# Editing a minibinder against YadI

The target is the putative phosphotransferase enzyme IIA component YadI.

Target sequence: MLGWVITCHDDRAQEILDALEKKHGALLQCRAVNFWRGLSSNMLSRMMCDALHEADSGEGVIFLTDIAGAPPYRVASLLSHKHSRCEVISGVTLPLIEQMMACRETMTSSEFRERIVELGAPEVSSLWHQQQKNPPFVLKHNLYEY

Starting binder sequence: RSPREIVERYLDRFRDLLSEEDLEFIEDFAEWYLEDQGVDDDDDGEEFVVDMLTDMISIFLFFEDIRVELRIV

Modelled complex:
């Protein structure tokens, strides 16, 4: 089953998880990480890395974030480059996440990414989709010299 | 050459393309993550640092609205 790390500004991630669990019972492999004002980059990164490891069964983890480019999204993007089968989604809402509940058990991480972005377009996107629209810079060879 | 020295040297090349805030974030994250992963100062550790920084810088340039069209030469 795919792991979920819900990470949003302020209390929103925990509010989403609480609402899901109130309706559906305890969710396995699902963690919430709140980004409060004043939380340091290092502390956020440690919280999200811990959440990733606790949520991952070896089938991958979906980072569900509220705002693309914000610190939770950036941390998730960095972690996903070093962990296999991770996807980073932005713009999520409680109703959309609830619609995706069954997909955790039936889809690969890439299939999940495709479905949630399709259902939530245009407000919802993913790191993968953003990279396709704006291909990564081809760093010049001299940028690897150090 | 320590992983920290590699991080500092590599990031200096992007000082004109990234904000000081973003550079500090990348440096802080790299220092934490390298310590967490137990990266040594051998050749394998150096490759790990460079690979990680390439990924981080690419992501941050993407979000700073720096595009291929802004890359000049």
């Amino acid at each position: 089953m795919l792991g979920w790390v819900i990470t949003c500004h302020d209390d929103r991630a925990q509010e989403i998880l609480d609402a899901l669990e109130k309706k559906h019972g305890a969710l396995l492999q699902c963690r919430a990480v709140n980004f409060w004002r004043g939380l340091s980059s290092n502390m956020l990164s440690r919280m999200m890395c811990d959440a990733l490891h606790e949520a991952d069964s070896g089938e991958g983890v979906i980072f569900l974030t509220d705002i693309a480019g914000a610190p939770p999204y950036r941390v998730a993007s960095l972690l996903s480059h070093k962990h296999s089968r991770c996807e980073v989604i932005s713009g999520v809402t409680l109703p959309l996440i609830e619609q995706m509940m069954a997909c955790r058990e039936t889809m690969t991480s890439s299939e999940f990414r495709e479905r949630i972005v399709e259902l939530g377009a245009p407000e919802v996107s993913s790191l993968w989709h953003q990279q396709q629209k704006n291909p990564p810079f081809v760093l010049k060879h001299n940028l690897y010299e150090y | 050459r320590s992983p920290r020295e590699i991080v500092e040297r590599y990031l200096d090349r992007f000082r004109d393309l990234l904000s000081e805030e973003d550079l500090e974030f990348i440096e802080d994250f790299a220092e934490w993550y390298l310590e967490d992963q137990g990266v040594d100062d051998d050749d394998d550790g150096e490759e790990f640092v460079v690979d990680m920084l390439t990924d981080m810088i690419s992501i941050f340039l993407f979000f700073e609205d720096i595009r291929v069209e802004l890359r000049i030469v």

All structures and binding effects here are computed rather than measured, so they could be mistaken.

1. In terms of predicted binding, R9S/E64A is neither a gain nor a loss relative to the starting design, our first template. The edits remove a positive charge from binder helix 1 and a negative one from helix 3. Neither design can be placed reliably on the target, so there are no contacts to compare.

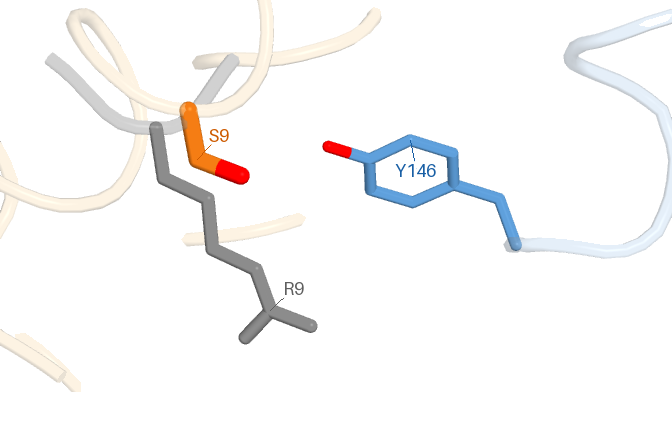
R9S near target Y146, with the old side chain in gray, the new one in orange and the target in blue. Here and below, any dashes link polar atoms that lie close in one sampled model; some don't hold up in repeat predictions, and the text doesn't count them.

2. The R9K/S58A mutant's engagement with the target is predicted to remain steady. Lysine preserves the charge in helix 1, while alanine removes a hydroxyl from helix 3. The binder's position is still uncertain, and the template stays.

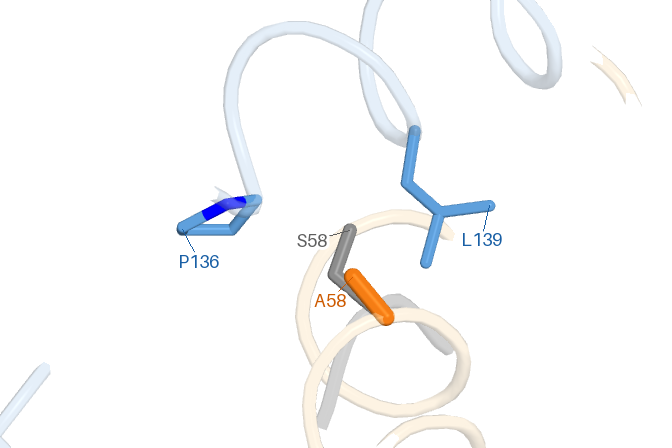
S58A with target P136 and L139.

3. If E46P/R67Y were made, binding would be expected to stay about the same. Two charged residues in helix 3 give way to a rigid proline and an aromatic tyrosine. No dependable binding mode emerges, and neither edit is kept.

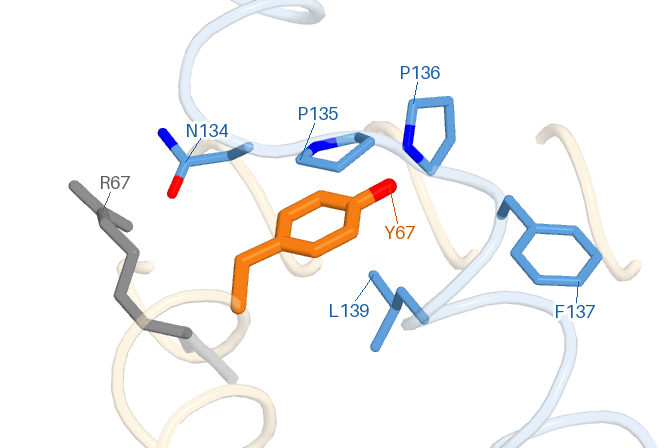
R67Y with the target loop around P136 and F137.

4. For modelled binding, Y10I/V50M is level with the template. Helix 1 trades a ring for a branched hydrophobic side chain, and helix 3 gains a flexible methionine. The interface remains undefined, so the pair is set aside.

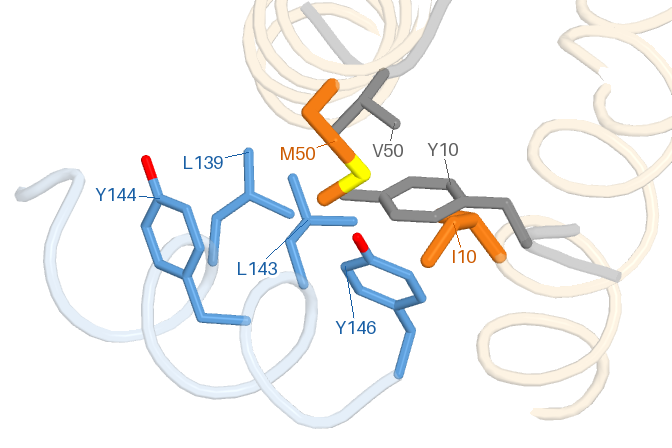
Y10I/V50M with target L139, L143, Y144 and Y146.

5. The Y10N/M52V mutant's computed engagement holds steady. A small polar amide in helix 1 and a shorter hydrophobic side chain in helix 3 leave the binder without a clear placement. The template is unchanged.

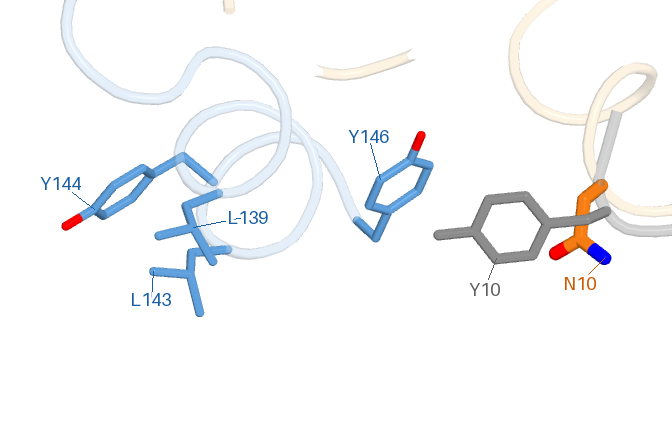
Y10N with target L139, L143, Y144 and Y146.

6. If Y10I/W32F were made, binding would be expected to improve. An interface now takes shape: I10 in helix 1 rests against target L143 and Y146, while F32 in helix 2 lies on a target helix at S45, R46 and C49. Both side chains are smaller but still hydrophobic, which may let the helices settle. Y10I brings no gain alongside V50M, hinting that W32F matters, though neither edit is tested alone. This becomes the template.

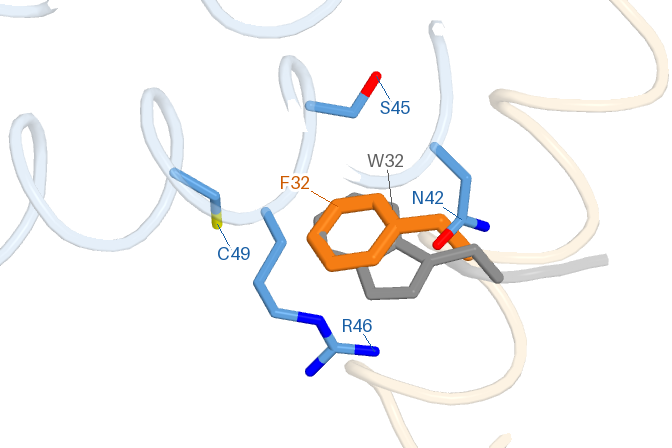
W32F with target N42, S45, R46 and C49.

7. In terms of predicted binding, I6L/F62W is a large improvement over the template. In helix 3, F62 touches target Q130 and N134, whereas W62 spreads across target L127, Q130, Q131 and P136 and hydrogen-bonds to the N134 backbone. Tryptophan's broader ring and NH donor plausibly explain the gain, since L6 in helix 1 loses isoleucine's contact with target Y146, but the edits are not separated. Elsewhere, binder D28 meets target S41 and N42, and binder E35 forms a salt bridge with target R46. Both edits carry forward.

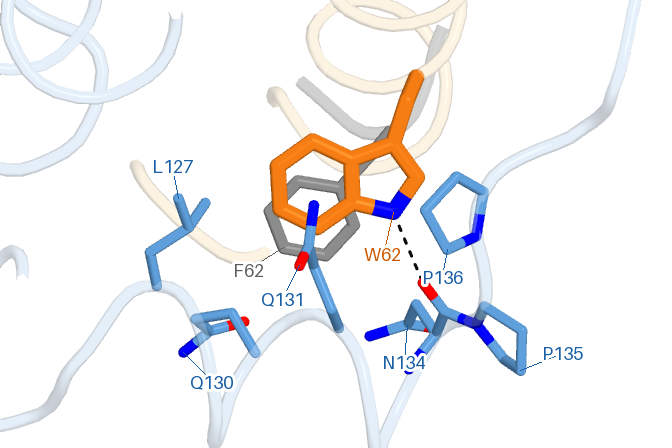
F62W with target L127, Q130, Q131, N134 and P136.

8. The E69N/L70M mutant's engagement is expected to remain steady. At the end of helix 3, N69 gives up glutamate's hydrogen bond to target N134, and M70 loses leucine's contact with target A68. Both interactions therefore look dispensable. The template stays.

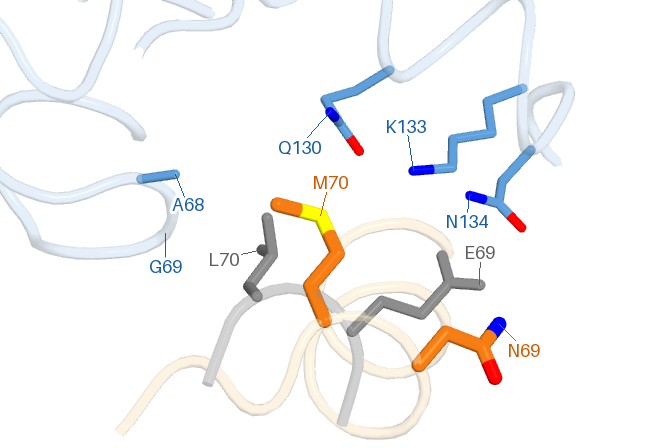
E69N/L70M with target A68, K133 and N134.

9. If V50W/D51V were made, predicted binding would be compromised. In the template, both helix 3 residues meet target Y144, V50 through packing and D51 through a hydrogen bond. The bulky W50 sits against target H141 and L143 instead, and V51 only grazes target K82. Letting go of that tyrosine may be the cost, and the edits are dropped.

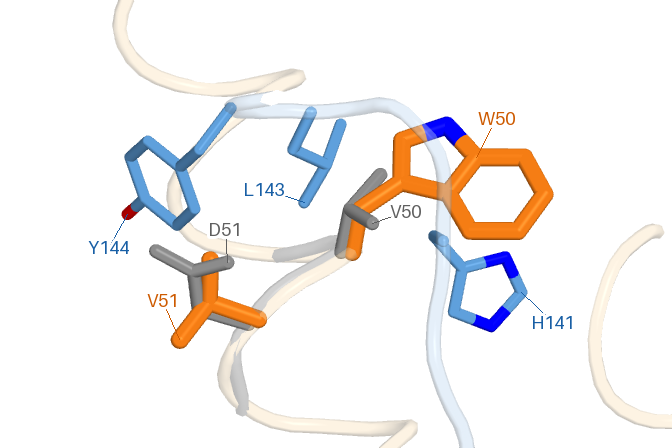
V50W/D51V with target H141, L143 and Y144.

10. For computed binding, I10R/F14Y is a step backward. In helix 1, I10 touches target L143, and F14 touches target L139 and L143. R10 finds no lasting partner and Y14 merely brushes target L139, suggesting that these leucines prefer nonpolar neighbours. A new contact between binder M52 and target K82 does not compensate, so the template stands.

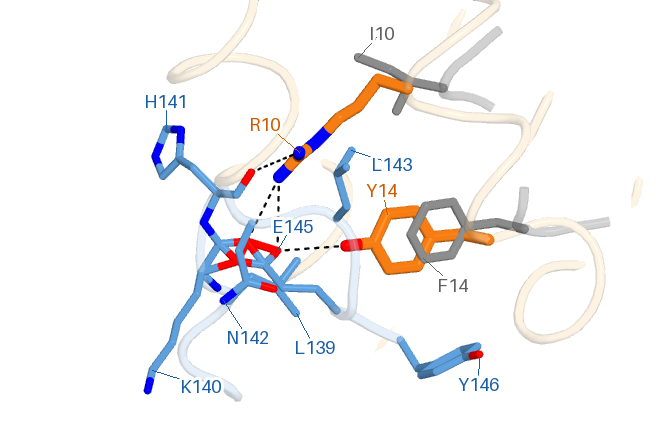
I10R/F14Y with target L139, H141, L143 and Y146.

11. The L6I/I66Q mutant's engagement is predicted to intensify. Restoring I6 recovers helix 1's contact with target Y146. In helix 3, Q66 still lies against target N134 but adds a hydrogen bond, which an isoleucine side chain cannot make. Binder R13 also bonds to the target E145 backbone, while binder F14 and E46 reach target H141 and Y144, respectively. Either edit could be responsible, and both enter the template.

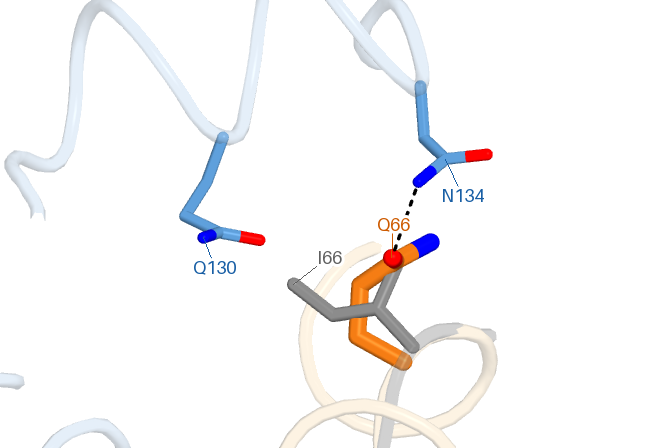
I66Q with target Q130 and N134.

12. If D28E/E35D were made, modelled binding would be essentially untouched. Both helix 2 edits preserve charge but alter reach. The longer E28 keeps its contacts with target S41 and N42 and adds hydrogen bonds to their backbone, while the shorter D35 loses the salt bridge to target R46. The effects may cancel, or both may be small. Neither edit is kept.

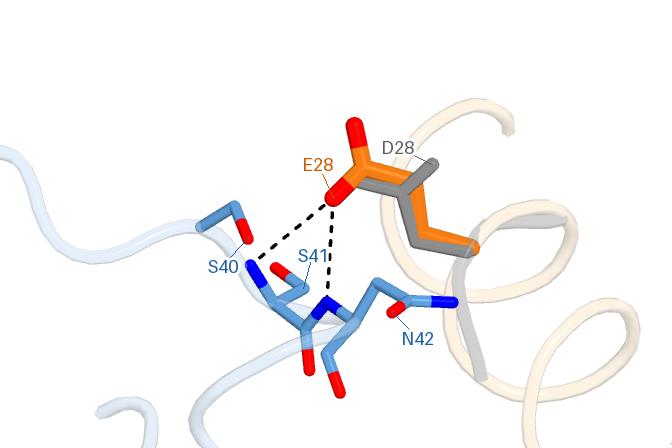
D28E with target S40, S41 and N42.

13. In terms of predicted binding, D55E/E69K is neither a gain nor a loss. In helix 3, either acid at position 55 forms a salt bridge with target K82. K69 loses the hydrogen bond to target N134, which again appears to matter little. The template stays.

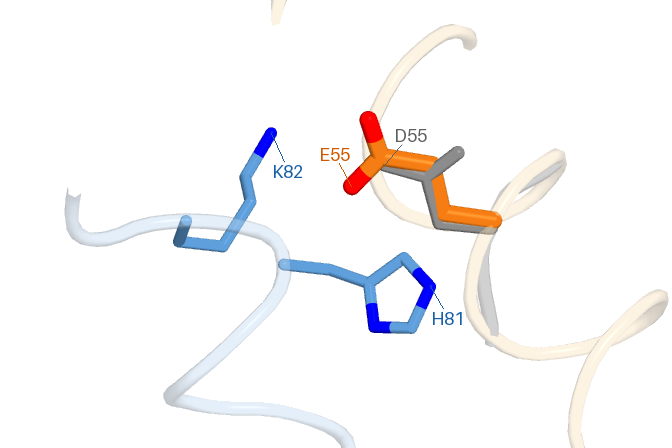
D55E with target H81 and K82.

14. The D36E/I59F mutant's engagement is expected to fade. Position 36 in helix 2 hardly reaches target C49 and H53 with either acid. In helix 3, I59 rests on target H81, but F59 meets target R74 and S77 instead. Binder W62 gains target F137, yet binder Y33 and S58 lose their hydrogen bonds to target H83 and the F137 backbone, and binder M52 leaves target K82. The larger ring may shift the binder's seating. Both edits are discarded.

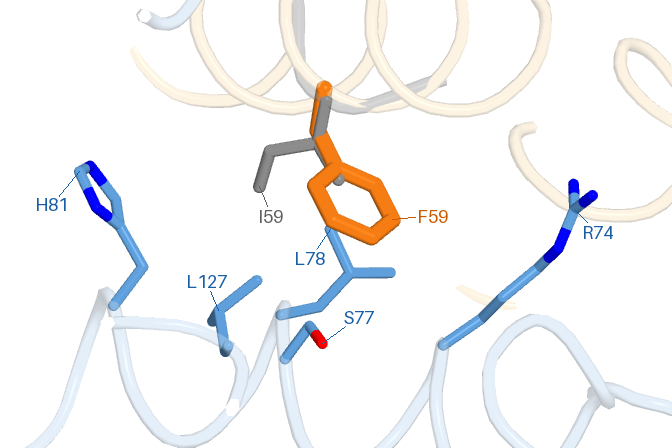
I59F with target R74, S77, L78 and H81.

15. If R1Y/D65E were made, computed binding would hardly change. At the binder's N-terminus, tyrosine lies against target Y146 as arginine does. In helix 3, E65 loses most of aspartate's contact with target F137, while binder R9 gains a hydrogen bond to the target Y146 backbone. This looks like an even trade, and the template stands.

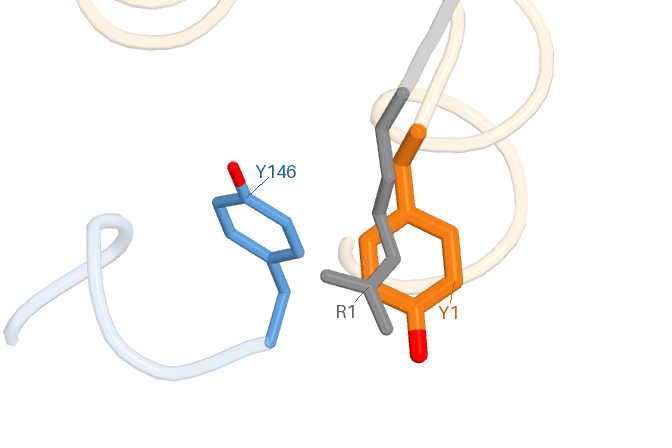
R1Y with target Y146.

16. For predicted binding, D28E/F63D is a large step backward. E28 stays beside target S41 and N42 and is tolerated in mutant 12, so suspicion falls on helix 3. There, F63 lies against target Y73 and R74, whereas D63 offers only a salt bridge to that arginine. Binder F14, M52 and F60 also lose target H141, K82 and L78, respectively. A charge pair apparently cannot replace the ring's packing, and the mutant is dropped.

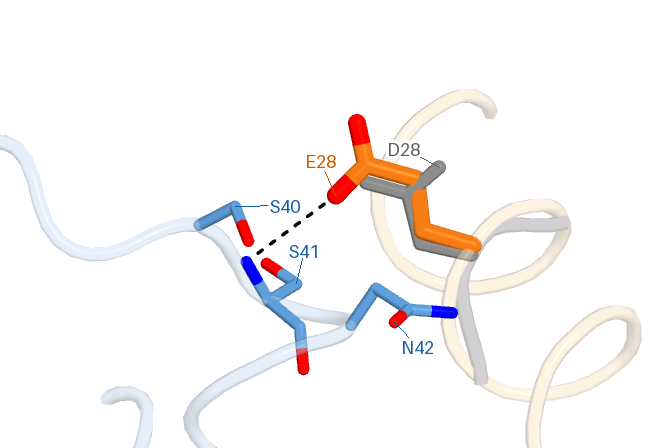
D28E with target S40, S41 and N42.

17. The F32W/E69D mutant's modelled engagement fades sharply. D69 loses the hydrogen bond to target N134, but mutants 8 and 13 tolerate that, making helix 2 the likelier cause. W32 keeps phenylalanine's partners and adds target N42, while binder D28 loses its packing against target S41 and N42, and binder E35 its salt bridge to target R46. Tryptophan may crowd its neighbours away, consistent with mutant 6. The template stays.

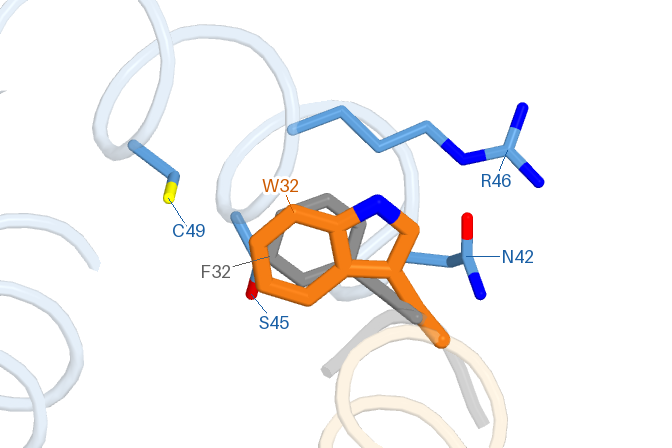
F32W with target N42, S45, R46 and C49.

18. If R13Q/L70I were made, predicted binding would be severely compromised. Position 70 in helix 3 has no stable target contact either way. In helix 1, R13 hydrogen-bonds to the backbone of target N142 and E145, whereas the shorter Q13 rests on target Y146. Binder I6 and I10 both lose that tyrosine, and I10 also loses target L143, which binder T54 picks up. Arginine may pin the target's tail where helix 1 can pack against it. Neither edit is kept.

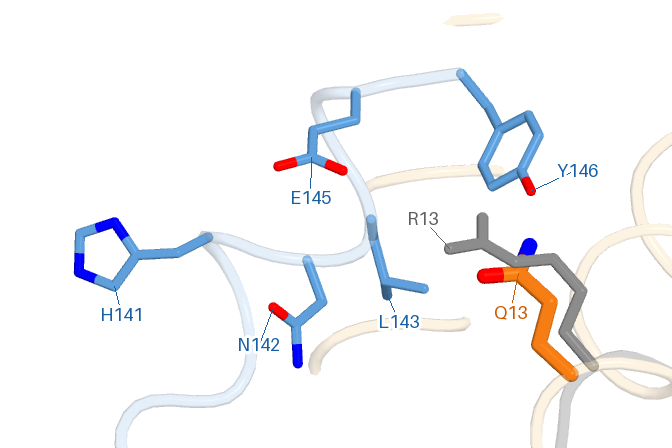
R13Q with target N142, L143, E145 and Y146.

The best design overall is mutant 11, predicted to bind far better than the start. It carries Y10I/W32F/F62W/I66Q, with position 6 back at its original isoleucine.

Final binder sequence: RSPREIVERILDRFRDLLSEEDLEFIEDFAEFYLEDQGVDDDDDGEEFVVDMLTDMISIFLWFEDQRVELRIV

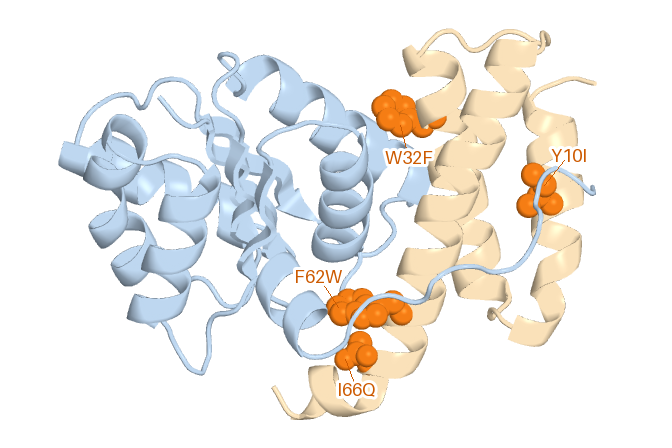
The final complex, with the target in pale blue, the binder in pale orange and the Y10I/W32F/F62W/I66Q side chains as orange spheres.

What does YadI want from a binder? Because the edits come in pairs, each position's role is an inference. On binder helix 1, the predictions favor nonpolar I6, I10 and F14 against the target's tail at L139, L143 and Y146, with R13 donating hydrogen bonds to the tail's backbone. On helix 2, they favor phenylalanine at position 32 against target S45, R46 and C49.

On helix 3, they favor tryptophan at 62 between target L127 and P136, an aromatic ring at 63 against target Y73 and R74, and glutamine at 66 to bond with target N134. Either acid at 55 can pair with target K82, and binder position 69 looks forgiving.

The binder changes to avoid, on these predictions, are extra bulk at 32 or 59, more polar residues at 10 and 14 together, the V50W/D51V pair, shortening R13 to glutamine, and trading the F63 ring for a salt bridge.